A surface crowded with aromatic rings and histidines poses a double problem: a binder must cover greasy side chains while finding partners for the polar groups among them. The site here, built from helices, strands and loops, belongs to a DinB-like domain-containing protein from Helicobacter, and the binder is a nanobody. All structures and outcomes are computed, and none was measured in the laboratory.

Target sequence: MQKDILLLMGRYNQSANSAMIEVLEDLDEVALHKDRGLYYKSIIGTMVHYTAGDASFFKDYFASFCENPPSASKIEAMLESPFALKSEIANDATNLFAAREEIDSYILQVIEGIGDFSAIKELAFPWGAMKKPVYQFIFGILNHGTHHRGMIASVLDTLGVQNDFNGALGI

Starting nanobody: QLQLVESGGGLVQAGGSMRLSCAASGFTIGFASGWHRQAPGKQRELVAKIFEPFTKYDDSVKGRFTISRDNTKNTVYLQMNSLKVEDTAVYYCAAYEFVNGEVDVYWGQGTQVTVSS

The predicted pose of the binder on its target:
């Protein structure tokens, strides 16, 4: 039950990001980098934020929930430091979109590799430890991605750019 | 130039409610921010923390206090309900930054909360 729901959320995450990339590929770099008043300023800044978070949370923390964690070598190669993408990815929309697709595949592999989503785990972040059931960690990060895609969609609406990331759920 | 400014403290009766605000200037609050408090003669202790998207509360305030953010104002809030005399303290806002494998903490100047019986 919990695994099926979180895999559905993971597949949605992948499909929604793919749908968003298809829309964003048609915008020029200036439009993507312009400060739109978002918390992370621009469309690209917002996408960099939750992409860096997803990469680091899944690679350095959530993979530990797997008995046989998937290889993280491609994800590791994207990071300059914890929670920070390499500048050649963060500053180039084409590189960012390719990285996002790779991370979304990795996310699904990690979720598939988890056997017990109800287990209570303590994760030792640099800012302090947090103790939660596995499913709350996974749900929190996937929901966080949905939140930021909604922020980007709102900007796209004001620009008159058609988008439907909710429909990517497909149910 | 980095600054955190708390507001909203004061005197309140036990059982009452109060909302603290913390506005950041000179930087955008990142993944982690929080509220700490220091009662007279005691060490500063964690009250509530956001590490986006996760939250953590001290057991003594769980269910009564809520930490939140207003992204449009670069501001962190602490909603305090069902206040008790033991909640009396100076409340400090904190922003946590990860730099070269270490956590730097930026503190506000504090705001007094006094809960009378």
């Amino acid at each position: 039950m919990q695994k099926d729901i979180l895999l559905l959320m993971g597949r949605y995450n992948q499909s929604a990001n793919s749908a968003m990339i298809e829309v964003l590929e048609d915008l020029d770099e200036v439009a993507l980098h312009k400060d739109r008043g978002l918390y992370y300023k621009s469309i690209i800044g917002t996408m960099v934020h939750y992409t860096a978070g997803d990469a680091s949370f899944f690679k350095d923390y959530f993979a530990s929930f797997c008995e046989n964690p998937p290889s993280a070598s491609k994800i590791e190669a994207m990071l300059e430091s914890p929670f920070a993408l390499k500048s050649e990815i963060a500053n180039d929309a084409t590189n960012l979109f390719a990285a996002r697709e790779e991370i979304d595949s990795y996310i699904l592999q990690v979720i598939e590799g988890i056997g017990d989503f109800s287990a209570i785990k303590e994760l030792a972040f640099p800012w302090g430890a947090m103790k939660k059931p596995v499913y709350q960690f996974i749900f929190g990060i996937l929901n966080h991605g949905t939140h930021h895609r909604g922020m980007i969609a709102s900007v796209l609406d004001t620009l008159g750019v058609q988008n439907d990331f909710n429909g990517a759920l497909g149910i | 130039q980095l600054q955190l400014v708390e507001s909203g403290g004061g005197l309140v009766q036990a059982g009452g409610s109060m909302r603290l605000s913390c506005a950041a200037s000179g930087f955008t609050i990142g993944f982690a921010s929080g509220w700490h408090r220091q009662a007279p003669g005691k060490q500063r202790e964690l009250v509530a923390k956001i590490f986006e998207p996760f939250t953590k509360y001290d057991d003594s305030v769980k269910g009564r206090f809520t930490i939140s953010r207003d992204n449009t104002k670069n501001t962190v809030y602490l909603q305090m309900n069902s206040l008790k005399v033991e909640d009396t303290a100076v409340y400090y806002c904190a922003a946590y930054e990860f730099v070269n494998g270490e956590v730097d903490v930026y503190w506000g100047q504090g705001t007094q909360v006094t809960v009378s019986s």

Numbering runs sequentially along each chain, without an antibody scheme. Each variant carries one replacement in the binder and is compared with the working design, the best so far.

What does F51→V do in CDR2? The predicted effect is strongly negative. F51 lies against the target's F57, F83, F125, W127 and M130, whereas the valine variant cannot be placed reliably on the target. A short, branched side chain probably cannot span this hydrophobic cluster.

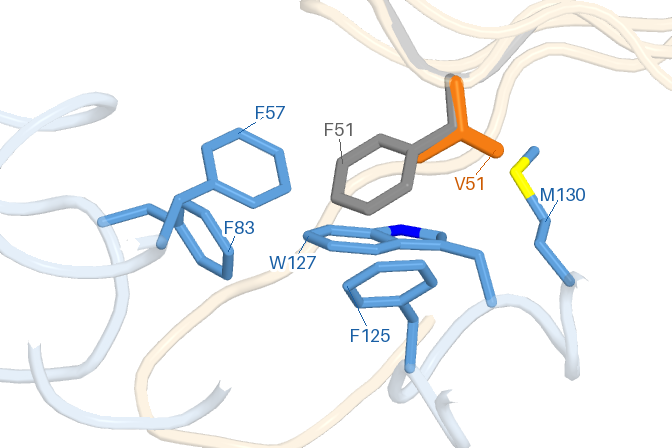
F51→V laid onto the earlier pose, with the old side chain gray, the new one orange and target residues F57, F83, F125, W127 and M130 blue. Throughout, dashed lines are the polar contacts of just the one model drawn; a bond that most other predictions lack is treated as absent in the text.

How does F54→Y, in the same loop, fare? It comes out far behind in the prediction. F54 nestles among the target's F57, M130, K132, F137 and I141, and with tyrosine no dependable complex emerges. The added hydroxyl may be hard to accommodate in this version of the interface.

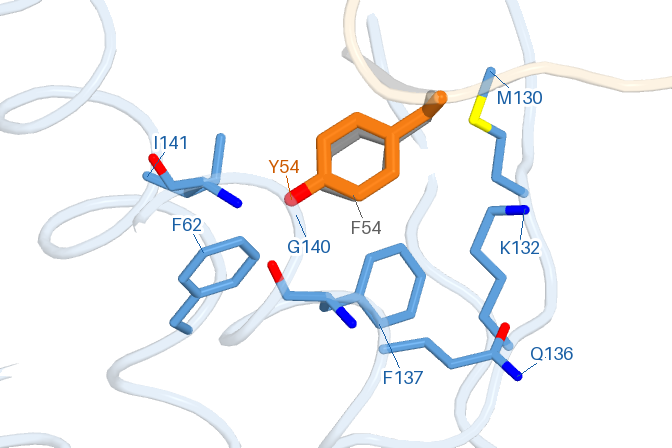
F54→Y laid onto the earlier pose, near target residues F62, M130, K132, F137 and I141.

What follows from F31→W in CDR1? By the model, this variant is much more likely to bind. Tryptophan keeps the contacts with the target's H49, G53 and F83 and adds F57, W127 and H144, while the binder's F54 gains target G140. The larger ring system plausibly fills more of the site at this stage. F31→W enters the working design.

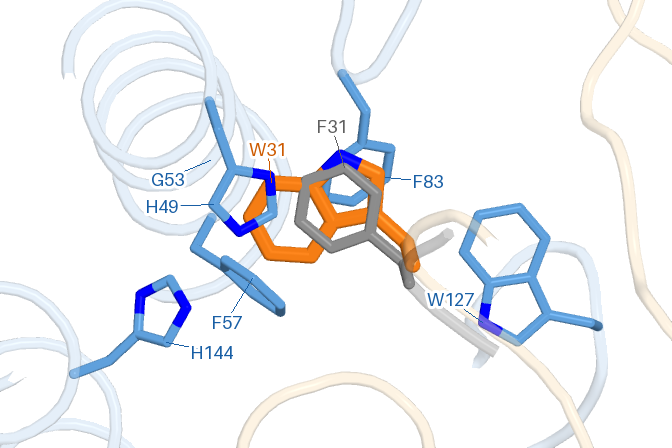
F31→W among target residues H49, G53, F57, F83, W127 and H144.

What happens when F54→L trades a ring for an aliphatic chain? The replacement is predicted to be very harmful. Phenylalanine touches the target's F57, M130, K132, F137, G140 and I141, but the leucine variant finds no convincing position. Hydrophobicity alone seems insufficient here without the reach and flat face of a ring.

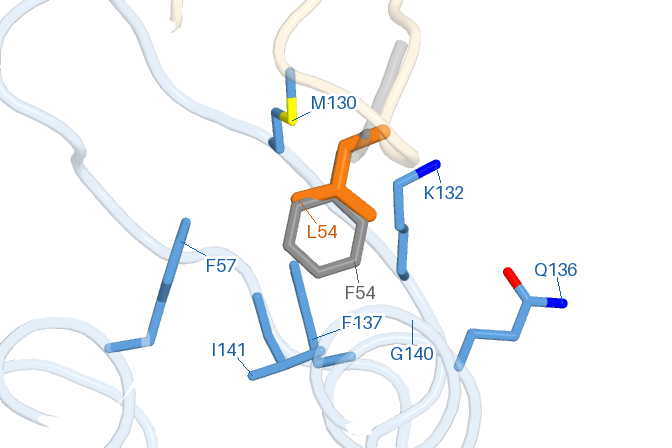
F54→L overlaid on the earlier pose, with target residues F57, M130, F137 and I141.

Does A32→S in CDR1 make a difference? It does, with a large negative effect in the prediction. The alanine methyl rests on the target's W127, and with serine the placement of the binder becomes uncertain. A hydroxyl pressed against that ring might give up water without gaining a partner.

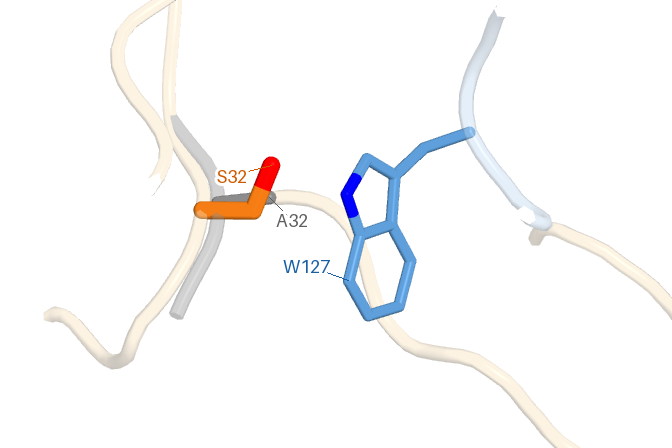
A32→S overlaid on the earlier pose, beside target W127.

Where does K49→T in CDR2 leave the design? It comes out ahead in the prediction. Lysine hydrogen-bonds to the backbone of target W127, while threonine packs against that residue instead. The binder's K56, R69 and F98 gain contacts with target A129, Y39 and F83 respectively, although W31 loses W127 and F98 loses P126. The shorter side chain may let the interface settle differently. K49→T is carried forward.

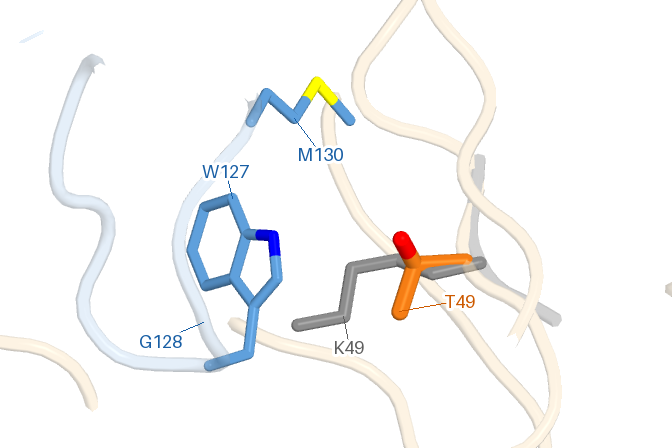
K49→T beside target residues W127, G128 and M130.

What does F98→Y change in CDR3? The replacement is predicted to be harmless, with no real gain, so F98 stays. Both rings touch the target's P82, F83 and W127, and the binder's F51 picks up target M130. The hydroxyl makes no hydrogen bond to the target and appears simply to be tolerated.

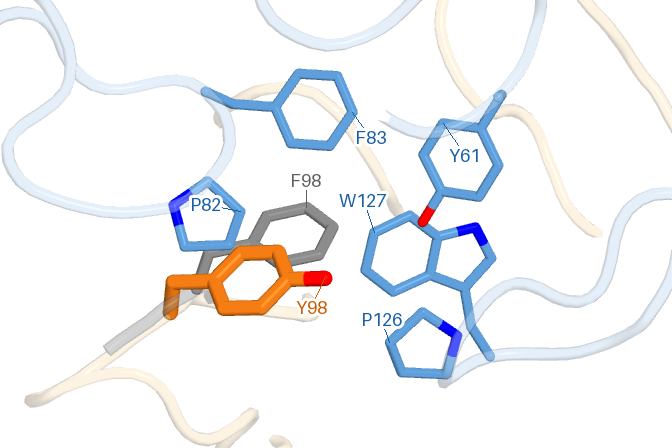
F98→Y with target residues Y61, P82, F83, P126 and W127.

How does F51→H compare with the working design? The model makes it far less likely to bind. F51 contacts the target's F57, F83, F125 and W127, while histidine yields no trustworthy arrangement. Taken with valine, this suggests that the cluster needs a side chain both large and nonpolar.

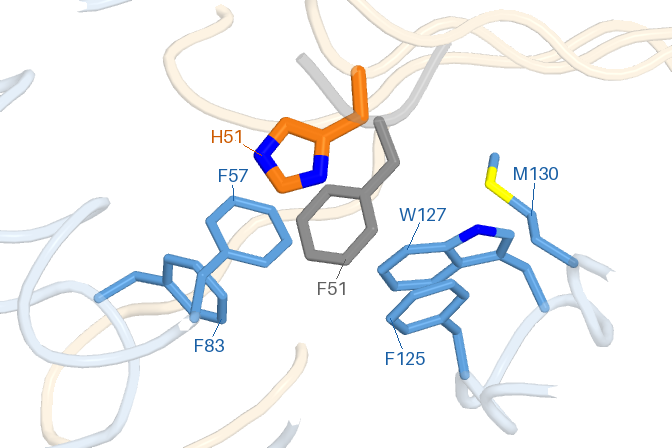
F51→H laid onto the earlier pose, among target residues F57, F83, F125 and W127.

What comes of P53→L in CDR2? The variant falls far behind in the prediction. Proline fits against the target's G140, I141 and H144, but leucine holds no consistent contact. Its neighbours suffer too: E52 loses its hydrogen bond to target H148, and F54 loses target F137 and G140. Proline's constrained backbone probably shapes the loop for all three residues.

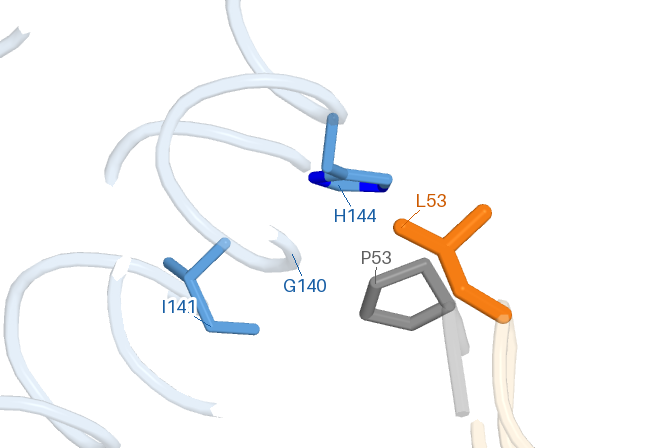
P53→L beside target residues G140, I141 and H144.

What is the effect of F98→I? In the prediction it is neutral, and the replacement is not kept. Isoleucine retains the target's P82, gives up F83 and W127, and adds P126. This CDR3 position apparently does not depend on an aromatic ring.

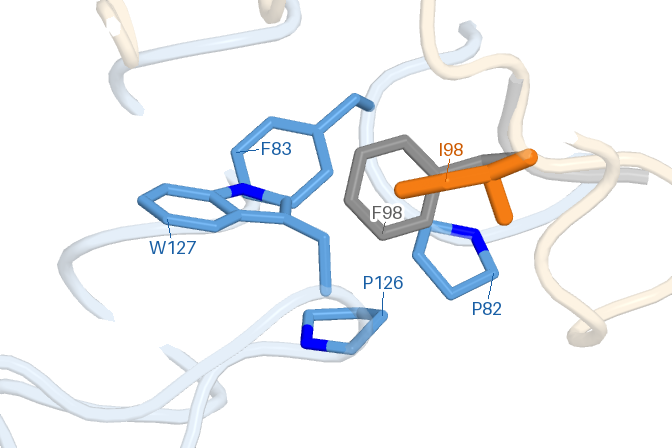
F98→I with target residues P82, F83, P126 and W127.

And what of F98→L? It comes out level in the prediction, so phenylalanine remains. Leucine preserves the contacts with target P82, F83 and W127 and also reaches P126. With phenylalanine, tyrosine, isoleucine and leucine performing alike, this patch seems to accept hydrophobic bulk in several shapes.

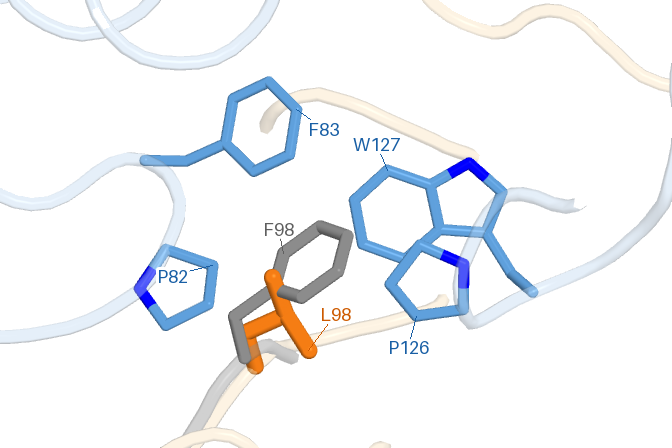
F98→L near target residues P82, F83, P126 and W127.

What happens if W31→F restores the starting residue? The predicted effect is negligible, and W31 stays. Phenylalanine keeps the target's F57 and F83, drops H49, G53 and H144, and touches W127. Among other shifts, the binder's E52 gains target H49, while T28 and I29 let go of target Y39. Tryptophan's earlier advantage thus seems to depend on context, since K49→T is the only difference between the two comparisons.

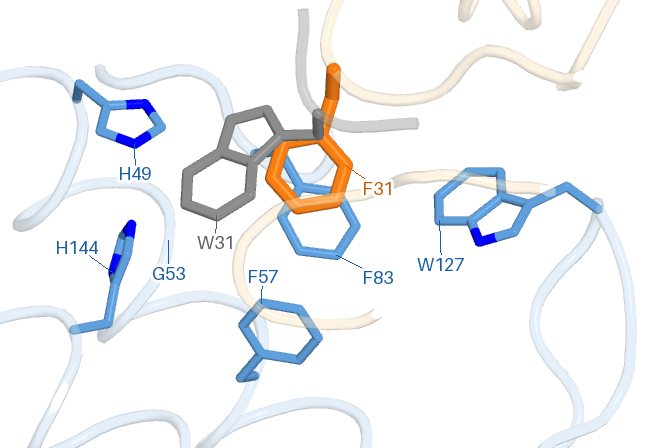
W31→F among target residues H49, G53, F57, F83, W127 and H144.

How does the design respond to K56→G in CDR2? The replacement is predicted to be very helpful. Lysine lies on the target's A129 and M130 and hydrogen-bonds to the A129 backbone, whereas glycine only grazes M130. In exchange, framework L46 reaches target W127, and the binder's T49 packs against F125 and hydrogen-bonds to W127. Removing the long, charged side chain may let this face sit closer. K56→G joins the working design.

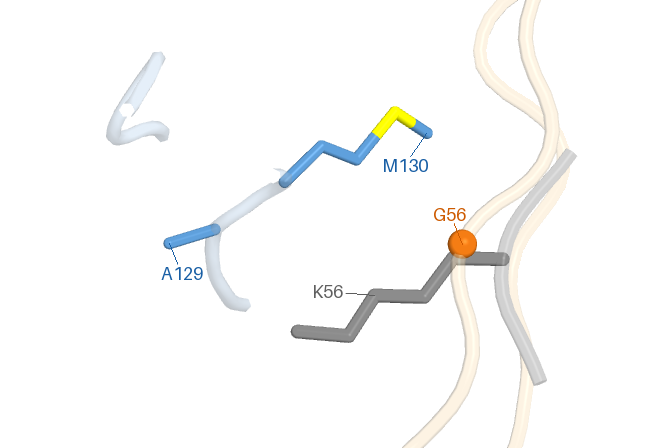
K56→G beside target residues A129 and M130.

What does E52→N do in the same loop? Its predicted effect is large and negative. Glutamate hydrogen-bonds to the target's Y40, H49, H144 and H148, while asparagine makes none of these bonds and merely brushes F57. Shorter and uncharged, it presumably cannot serve this polar cluster, though the variant does not separate length from charge.

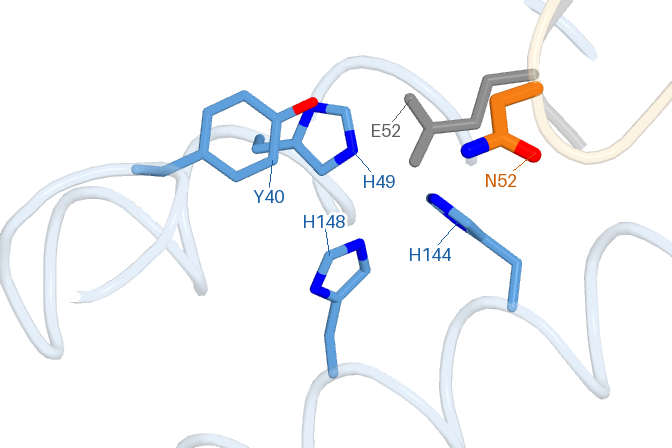
E52→N with target residues Y40, H49, H144 and H148.

How does Y96→K in CDR3 turn out? By the model, the variant is less likely to bind. Tyrosine leans on the target's W127, which lysine hardly reaches. The binder's L46 and F98 also lose W127, and R69 loses its hydrogen bond to target Y39. A flexible, charged chain seems a poorer cover for this tryptophan than a ring.

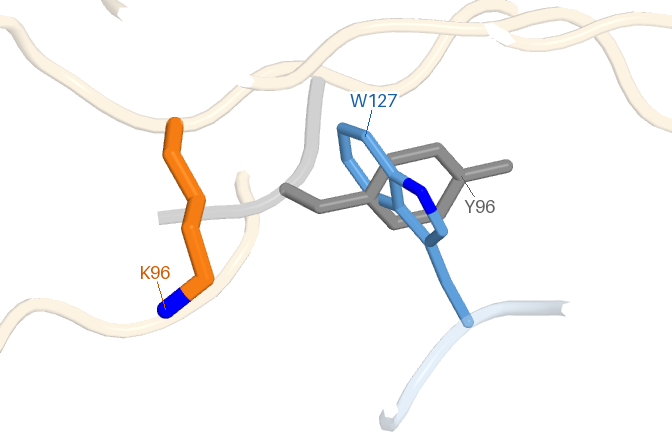
Y96→K beside target W127.

What does F54→Y do in the present working design? This time it is predicted to be harmless, but brings no advantage and is not kept. Tyrosine still packs against the target's F57, F62, M130, K132, F137 and G140, and it hydrogen-bonds to the backbone at F137 and I141. The replacements adopted since its first test may have made room for the hydroxyl, though none can be singled out.

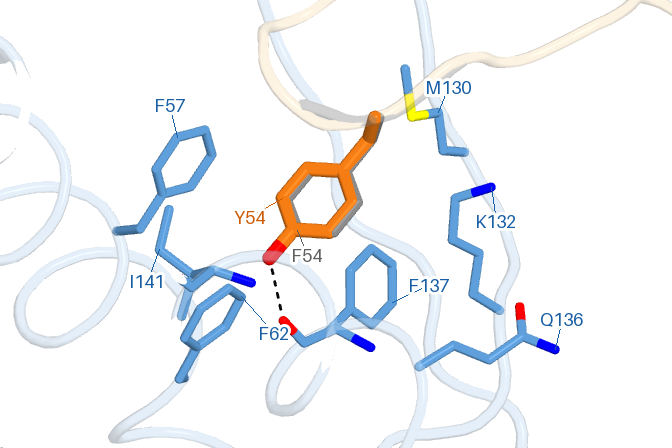
F54→Y among target residues F57, F62, M130, K132, F137 and I141.

What results from G30→M in CDR1? The variant comes out behind in the prediction. Glycine scarcely meets the target's Y40, while methionine packs against it and adds a hydrogen bond through its own backbone. The binder's F98 also gains target P82, but W31 loses F57 and H144, and T49 loses F125. The added bulk may pull CDR1 away from more valuable contacts.

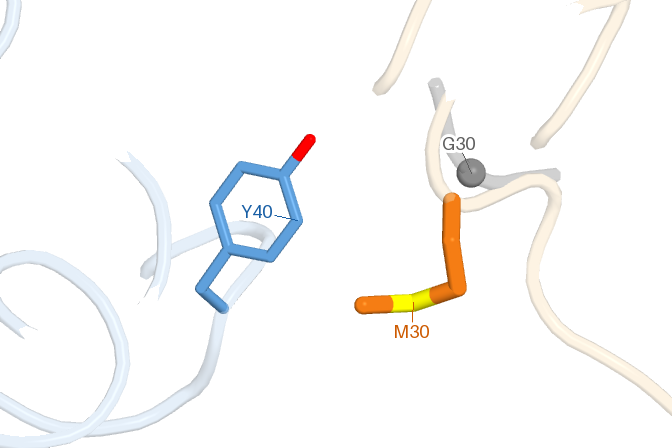
G30→M beside target Y40.

The best design of the series is F31→W/K49→T/K56→G, which comes out far ahead of the start in the prediction and has a confidently modelled interface.

Its sequence: QLQLVESGGGLVQAGGSMRLSCAASGFTIGWASGWHRQAPGKQRELVATIFEPFTGYDDSVKGRFTISRDNTKNTVYLQMNSLKVEDTAVYYCAAYEFVNGEVDVYWGQGTQVTVSS

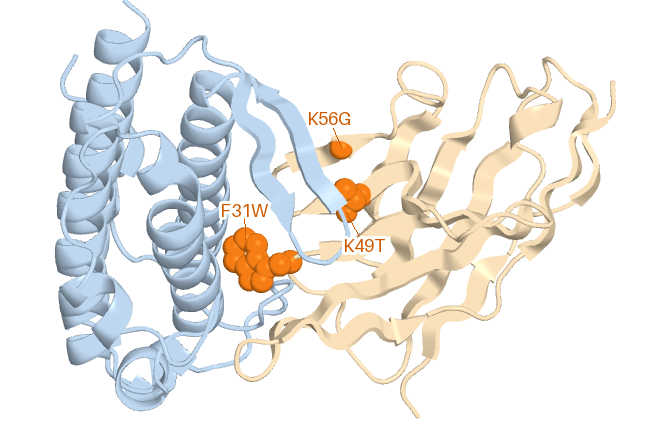
The whole final complex, with the target pale blue, the binder pale orange and the side chains that differ from the start as orange spheres.

For this target, the predictions favor an interface centred on CDR2. Binder position 51 wants a large nonpolar ring, 52 a glutamate facing the target's histidines and Y40, and 53 a proline against the helix. Position 54 wants an aromatic ring, with phenylalanine dependable and tyrosine acceptable only in some surroundings. Around the target's W127 and its neighbours, the favored binder residues are alanine at 32, tyrosine at 96, threonine at 49 and glycine at 56. Position 31 suits tryptophan, although phenylalanine can match it, and 98 accepts varied hydrophobic side chains.

The predictions argue against small or polar side chains at 51, asparagine at 52, leucine at 53 or 54, serine at 32, methionine at 30, and lysine at 49, 56 or 96. They also favor judging each replacement by the whole interface, because a side chain can make good contacts of its own while costing its neighbours theirs.